A nanobody against an Acinetobacter PepSY domain protein

A glutamine on one helix of the target, a PepSY domain-containing protein from Acinetobacter, sits at the center of this binding site. The starting nanobody surrounds it with side chains from its framework and all three CDR loops. Nothing here has been tested in an assay, so every structure and every change in binding is a prediction.

Target sequence: MKFNIKKILTFLTLAISLAFFSNYMTNRDYKKNEKNIAQIFQQDTELHEKYGTIENYKLRKSGWYSGDSQEHTPYYYYHFYIKGNLKDGVIELKTYENQEKYAIKYIQ

Starting nanobody: QVQLQESGGGLVQAGGSLRLSCAASGSDFEDDPFGWYRQAPGKQREFVAISSKTSTNYAGSVKGRFTISRDNAKNTVYLQMNSLEPEDTAVYYCNVAEGSTFYWGQGTQVTVSA

Co-folded model of the target and the binder:
Amino acid sequence: MKFNIKKILTFLTLAISLAFFSNYMTNRDYKKNEKNIAQIFQQDTELHEKYGTIENYKLRKSGWYSGDSQEHTPYYYYHFYIKGNLKDGVIELKTYENQEKYAIKYIQ
Amino acid sequence: QVQLQESGGGLVQAGGSLRLSCAASGSDFEDDPFGWYRQAPGKQREFVAISSKTSTNYAGSVKGRFTISRDNAKNTVYLQMNSLEPEDTAVYYCNVAEGSTFYWGQGTQVTVSA
Repeated sequence: MKFNIKKILTFLTLAISLAFFSNYMTNRDYKKNEKNIAQIFQQDTELHEKYGTIENYKLRKSGWYSGDSQEHTPYYYYHFYIKGNLKDGVIELKTYENQEKYAIKYIQ
Repeated sequence: QVQLQESGGGLVQAGGSLRLSCAASGSDFEDDPFGWYRQAPGKQREFVAISSKTSTNYAGSVKGRFTISRDNAKNTVYLQMNSLEPEDTAVYYCNVAEGSTFYWGQGTQVTVSA
């Protein structure tokens, strides 16, 4: 098999560009809602009952769902690793455009 | 680095008032959500109040009696506690979220005697 330096450099450049774009999109969505997410984790009673005092959390995945014919309300979804003093775990947080409502699903 | 120091706790008779303070350092205080929590003996730590840039919220058991406020010039958040009841006896904690990390103070004891 013959190595083509020009093809390798082109592939690496594309891969680097895609990684920067993906990181930018993830950070943009999280930064937009970062303060609201922190407030949710501060006040949610069930979250504290399950994990205790929350020490930190780490975003693992996020996205946007624009809705369809059966679900008309768009939402953001986030997967967080939660570190608490009682227990660690992974959750899915859904938030909505007005940010007054949210839902938490416990993944593990 | 964020550091929080609570103060203003003490012993008070039922019906009395106290004001707790939470002095913060190492934070851009203006936009950070601050919360007050309390932990009574034999219970889990529970939410009391939160102040963010856009909203203020209270636990149902303290609404109407407690008021959270902030002084950005002093980088300090307050909890005014009125009409105190023995059930309000607890260690009160301040916290703030910066980034994805929660910072907690050491707590201040509030004891309400009958």

Numbering runs sequentially along each chain, without an antibody scheme. The central glutamine is the target's Gln42, and beside its helix lies a strand carrying Glu55 to Tyr57, which pairs with the binder's CDR3. Every substitution is in the binder, and each variant is compared with the parent sequence, the best design so far.

The first variant combines N95M and T101L in CDR3. Asn95 hydrogen bonds to the target's Gln42, while Thr101 only grazes the target's Glu55 and Asn56. Computed binding goes down sharply, and no reliable complex emerges. Methionine cannot replace an amide's hydrogen bonding, a plausible cause, though either substitution could be responsible.

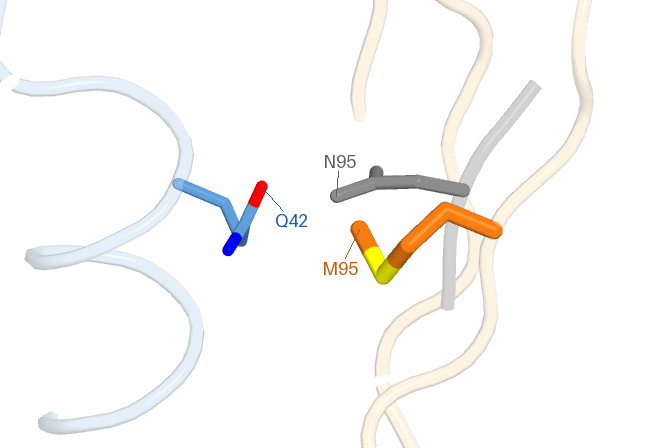
N95M beside the target's Gln42, with the old side chain gray, the new one orange and target residues blue. Only one of the repeated predictions is pictured each time, with dashes for its possible hydrogen bonds; the text follows the consensus of the predictions, so the two can differ.

N95D comes with F102Y. Asn95 bonds to the target's Gln42, and Phe102 rests against the target's Phe41, Gln42, Ile54 and Tyr57 while its backbone pairs with Glu55. Computed binding goes far down, leaving the pose uncertain. A new charge or hydroxyl may be hard to accommodate in such enclosed positions.

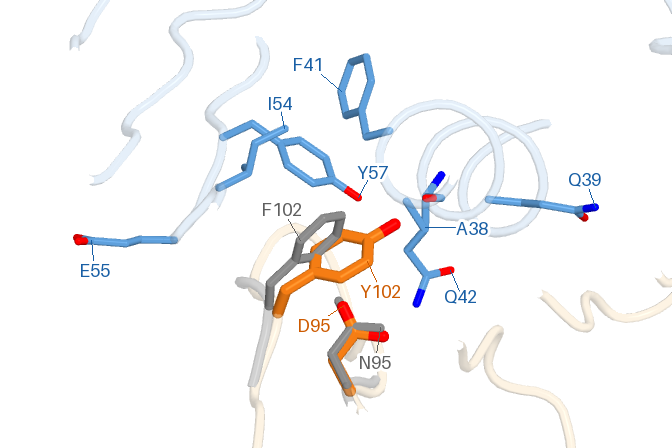
N95D and F102Y laid onto the parent's pose, near the target's Phe41, Gln42, Ile54 and Tyr57.

F34Y and V96P replace two residues that only brush the target's Gln42. The result is a large drop in computed binding, with no dependable pose. Such faint contacts explain little, but proline might disturb the strand leading into CDR3.

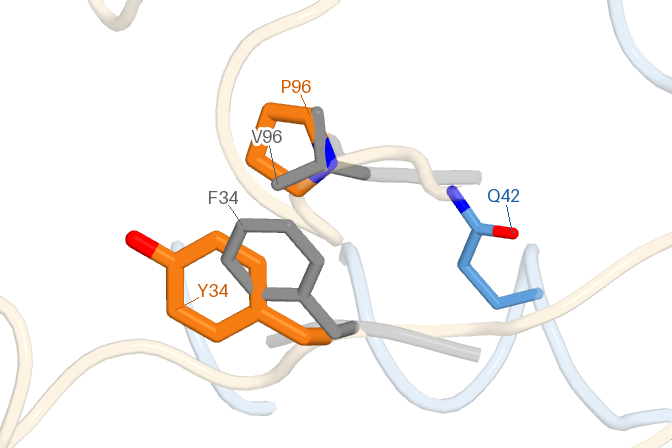
F34Y and V96P with the target's Gln42.

G99I and S100N alter CDR3 where both old residues hydrogen bond to the target's Tyr57, with Ser100 also packing against it. Computed binding falls steeply and the binder finds no convincing placement. The larger side chains may upset the loop shape those bonds require.

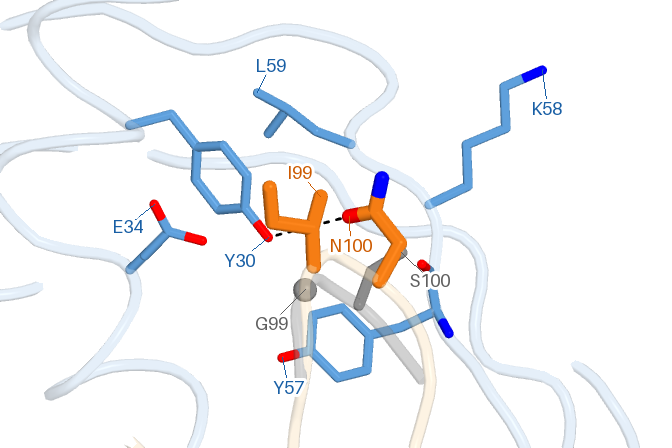
G99I and S100N near the target's Tyr30, Glu34 and Tyr57.

Next come G99D and F102A. Gly99 makes a backbone hydrogen bond to the target's Tyr57, and Phe102 lies among the target's Phe41, Gln42, Ile54 and Tyr57. Computed binding goes up by a wide margin, and this becomes the parent sequence. Ala102 keeps the backbone pairing with the target's Glu55 and packs against it. The binder's Pro33 gains contact with the target's Ala38 and Gln39, and the binder's Tyr37 with Thr53, suggesting a subtle reseating. Asp99 ends up near the target's Glu34, a like charge, so its contacts do not explain the gain. Neither substitution can be credited alone.

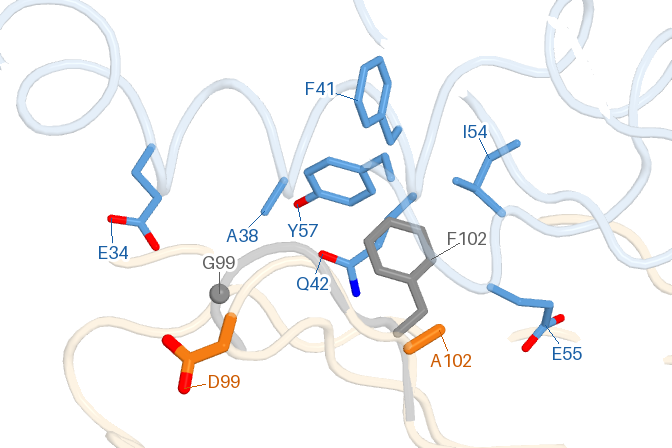
G99D and F102A among the target's Glu34, Phe41, Gln42, Glu55 and Tyr57.

A97E and D99P change Ala97, which touches the target's Gln42, and Asp99, near the target's Glu34. Down goes computed binding, by a lot, with no trustworthy pose. Glutamate may be too large and charged for its spot, or proline may constrain the loop.

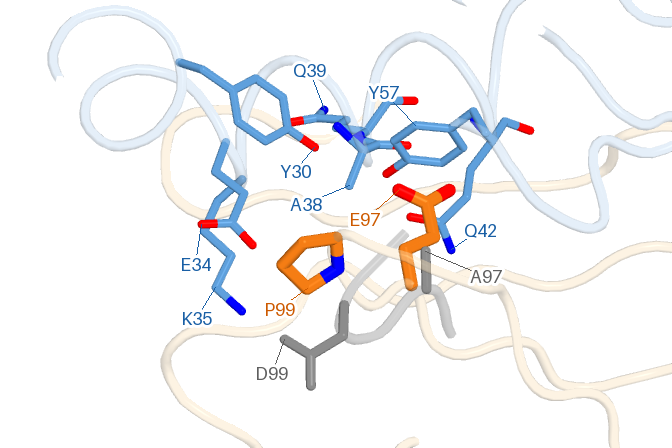
A97E and D99P laid onto the parent's pose, near the target's Glu34, Ala38, Gln42 and Tyr57.

P33V is paired with A102F. Pro33 in CDR1 covers the target's Ala38, Gln39 and Gln42, and Ala102 sits against the target's Glu55. Computed binding goes down heavily. Phe102 recovers its former contacts, but Val33 misses the target's Ala38, the binder's Ser52 loses its bond to Gln39, and the framework loses some packing on Thr53. The binder seems to shift, though this variant cannot say which substitution moves it.

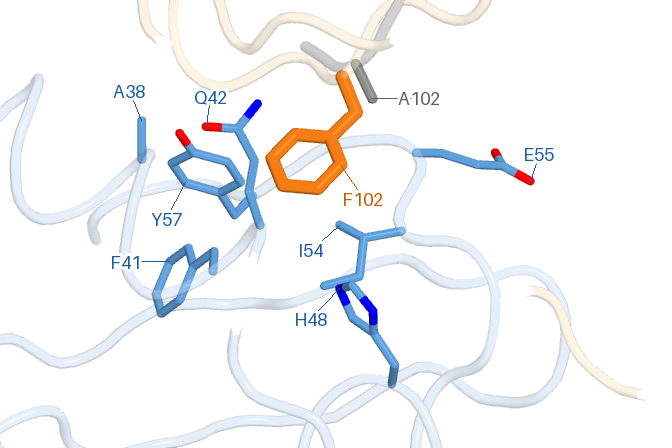
A102F beside the target's Phe41, Gln42, Ile54, Glu55 and Tyr57.

A97V enlarges a CDR3 alanine that packs against the target's Gln42. Computed binding goes up, and the parent sequence now includes Val97. Valine keeps that contact and also reaches the target's Ala38 and Tyr57. Its two methyl groups probably fill spare room between helix and strand without burying a charge.

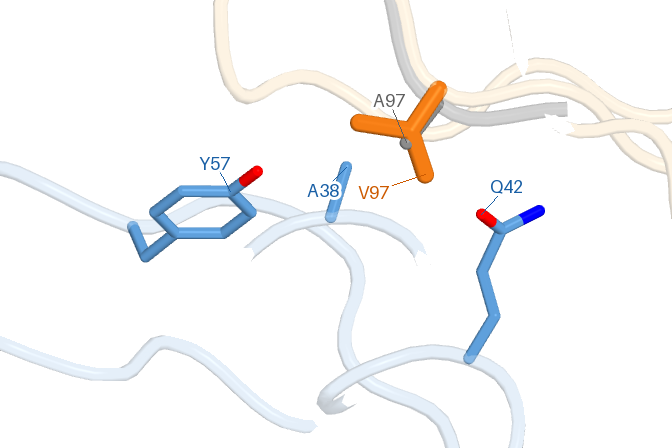
A97V with the target's Ala38, Gln42 and Tyr57.

D32N and V97P replace Asp32, which forms a salt bridge with the target's Lys35, and Val97, which touches the target's Ala38, Gln42 and Tyr57. There is a steep loss of computed binding, and the pose becomes unreliable. Asparagine gives up the charge and proline restricts the backbone, and either could matter.

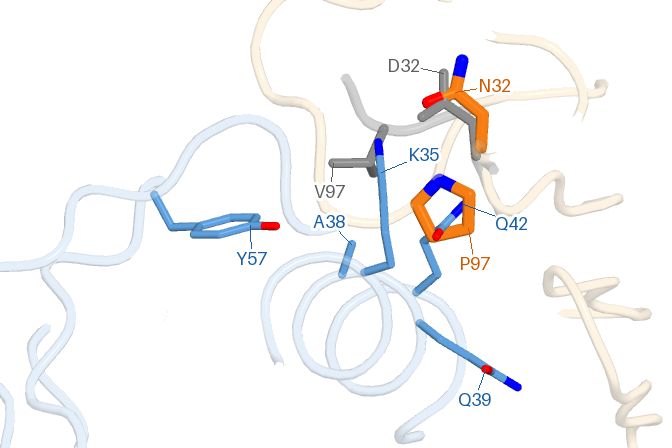
D32N and V97P laid onto the parent's pose, near the target's Lys35, Ala38, Gln42 and Tyr57.

D32A on its own changes the partner of the target's Lys35. Computed binding goes down. Alanine makes no lasting contact with the target, so the salt bridge appears to be a real contributor in the model.

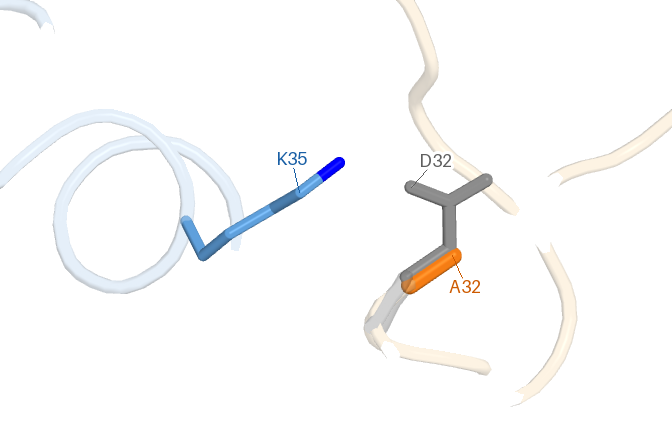
D32A beside the target's Lys35.

A102F is now tried alone, replacing the alanine against the target's Glu55. Computed binding holds about level, and Ala102 stays. The ring reaches the target's Phe41, Gln42, His48, Ile54 and Tyr57, but the binder's Tyr37 and Arg45 lose their packing on Thr53, so gains and losses may cancel. This points toward P33V as the trouble in the earlier pair, although the parent has changed since.

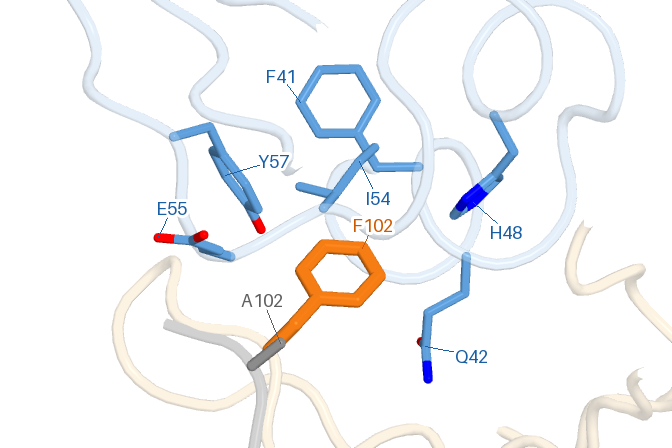
A102F among the target's Phe41, Gln42, His48, Ile54, Glu55 and Tyr57.

D31G comes with S100T. Asp31 grazes the target's Lys35, and Ser100 makes backbone bonds with the target's Asn56 and Tyr57. This time computed binding goes down. Thr100 keeps those bonds and adds another to Tyr57, while the binder's Trp104 loses one to Glu55. The contacts give no clear cause, though glycine might loosen CDR1.

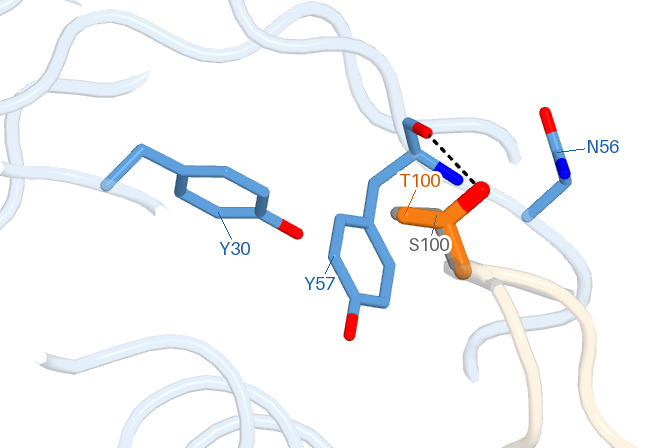
S100T near the target's Tyr30, Asn56 and Tyr57.

P33I replaces the proline that lies over the target's Ala38, Gln39 and Gln42 and bonds to Gln42 through its backbone. Computed binding drops a long way, with no credible complex. Together with the valine variant, this suggests that proline's compact ring or fixed backbone matters more than hydrophobicity.

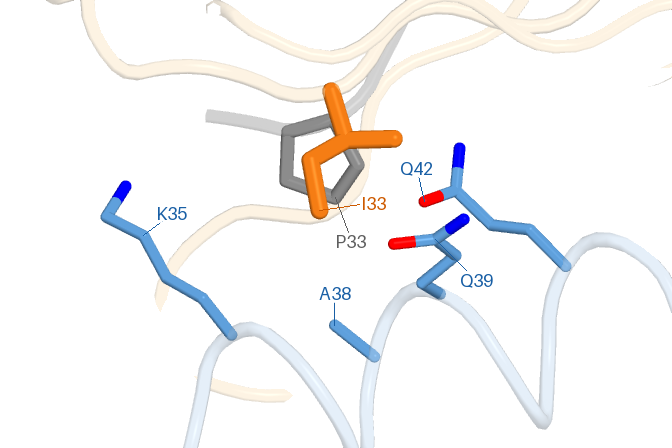
P33I with the target's Lys35, Ala38, Gln39 and Gln42.

D31E and F34L change CDR1 residues that lightly touch the target's Lys35 and Gln42, respectively. Computed binding is essentially unchanged, and the parent is kept. Glu31 remains marginal, Leu34 has no stable target contact, and the binder's Pro33 loses its hold on Gln42. A new contact between the binder's Asn57 and the target's Gln43 may compensate.

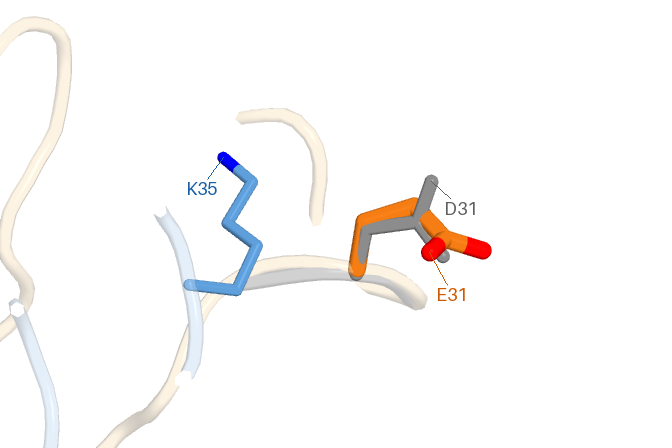
D31E near the target's Lys35.

G35K and S100H replace a glycine just touching the target's Gln42 and the serine bonded to the target's Asn56 and Tyr57. Computed binding goes down markedly, and no firm pose is found. Both add considerable bulk where there may be little room.

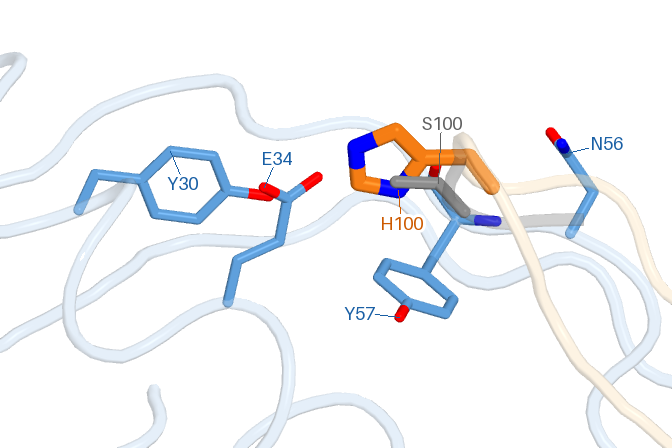
S100H laid onto the parent's pose, near the target's Tyr30, Glu34, Asn56 and Tyr57.

I50G removes a CDR2 side chain that packs against the target's Gln39 and Gln42. A large fall in computed binding follows. Glycine hardly reaches the helix, and the binder's Pro33 and Val97 also stop packing on Gln42. Isoleucine apparently supports the whole cluster around that glutamine.

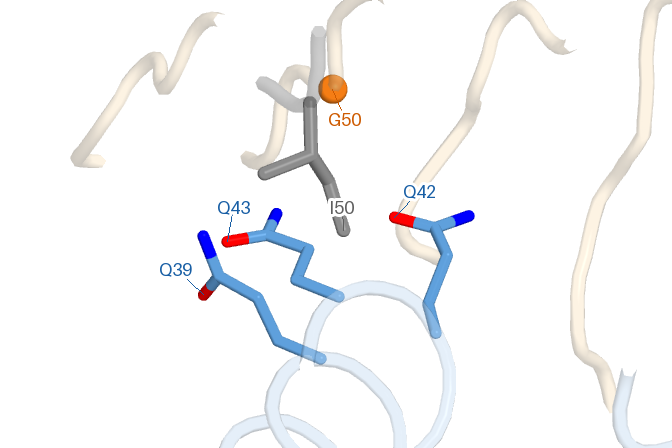
I50G beside the target's Gln39, Gln42 and Gln43.

S55W replaces a CDR2 serine that hydrogen bonds to the target's Gln39. Computed binding goes down. Tryptophan spreads over the target's Asn36, Gln39, Ile40, Gln99 and Glu100 and makes hydrogen bonds to Gln39 and Gln43. These added contacts do not explain the loss, though covering so many polar groups may carry a cost.

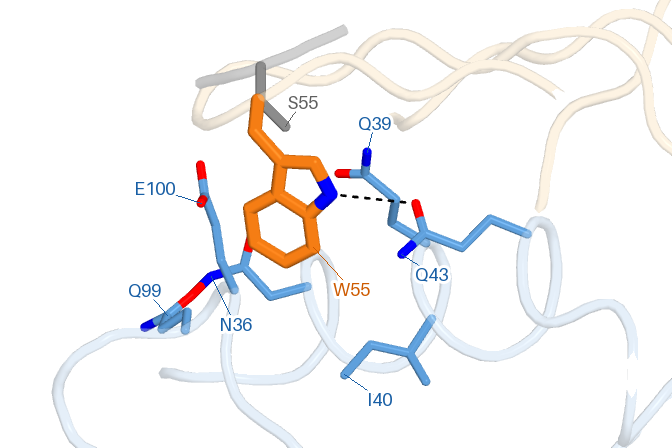
S55W among the target's Asn36, Gln39, Ile40, Gln43, Gln99 and Glu100.

D31E alone lengthens the acid at the edge of the target's Lys35. Computed binding stays about the same, so Asp31 remains. Glutamate also only skims the lysine, consistent with a peripheral position that accepts either acid.

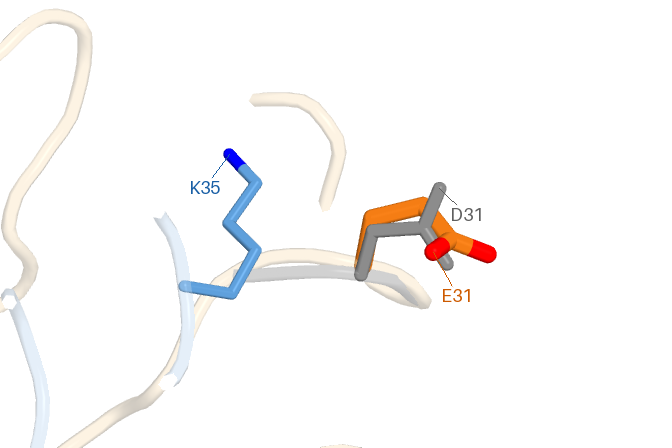
D31E with the target's Lys35.

D32I and S100L put hydrophobic residues in place of the salt bridge to the target's Lys35 and the serine against the target's Tyr57. Computed binding goes far down, without a reliable pose. Losing the charge probably accounts for some of this, as with D32A, and leucine may crowd the strand pairing.

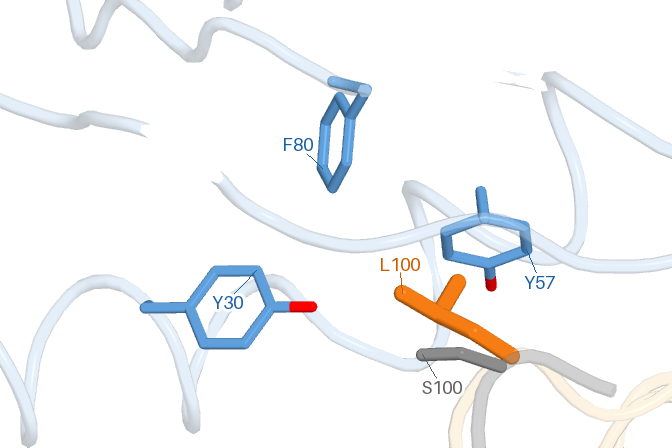
S100L laid onto the parent's pose, near the target's Tyr30, Tyr57 and Phe80.

The best design overall carries A97V, G99D and F102A. Its computed binding is far above that of the starting nanobody, though the predicted interface is only moderately confident.

Final nanobody: QVQLQESGGGLVQAGGSLRLSCAASGSDFEDDPFGWYRQAPGKQREFVAISSKTSTNYAGSVKGRFTISRDNAKNTVYLQMNSLEPEDTAVYYCNVVEDSTAYWGQGTQVTVSA

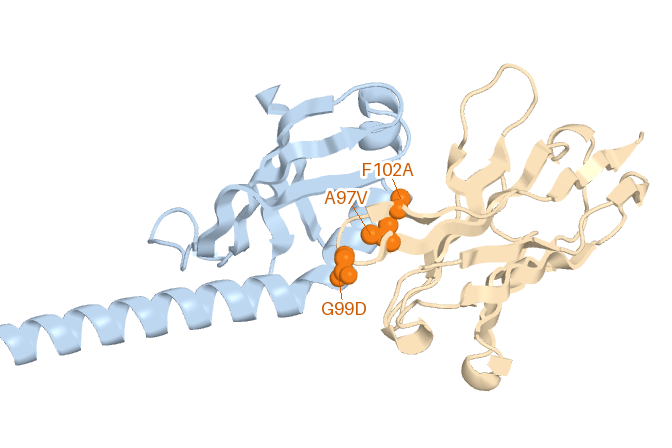
The final complex, with the target pale blue, the binder pale orange and side chains that differ from the start shown as orange spheres.

The predictions favor a close fit around the target's Gln42 and its helix. On the binder, that means proline at 33, a hydrophobic side chain like isoleucine at 50, and valine over alanine at 97. The binder's Tyr37 and Asn95 supply hydrogen bonds to that glutamine, although neither is tested alone. The target's Lys35 is best met by an acid at binder position 32, and its Gln39 by small polar residues like the binder's Ser52 and Ser55.

Along the target's strand from Glu55 to Tyr57, the predictions favor keeping the backbone pairing with CDR3. Serine is the safest choice at binder position 100, since every larger replacement appears in a poorer variant, always alongside another substitution. Position 102 accepts alanine or phenylalanine, and Asp99 is worth keeping although its own role is unresolved. The changes to avoid are replacing Pro33, emptying position 50, removing the charge at 32 and putting tryptophan at 55, and new prolines in CDR3 look risky. Extra contacts alone do not ensure better computed binding on this target.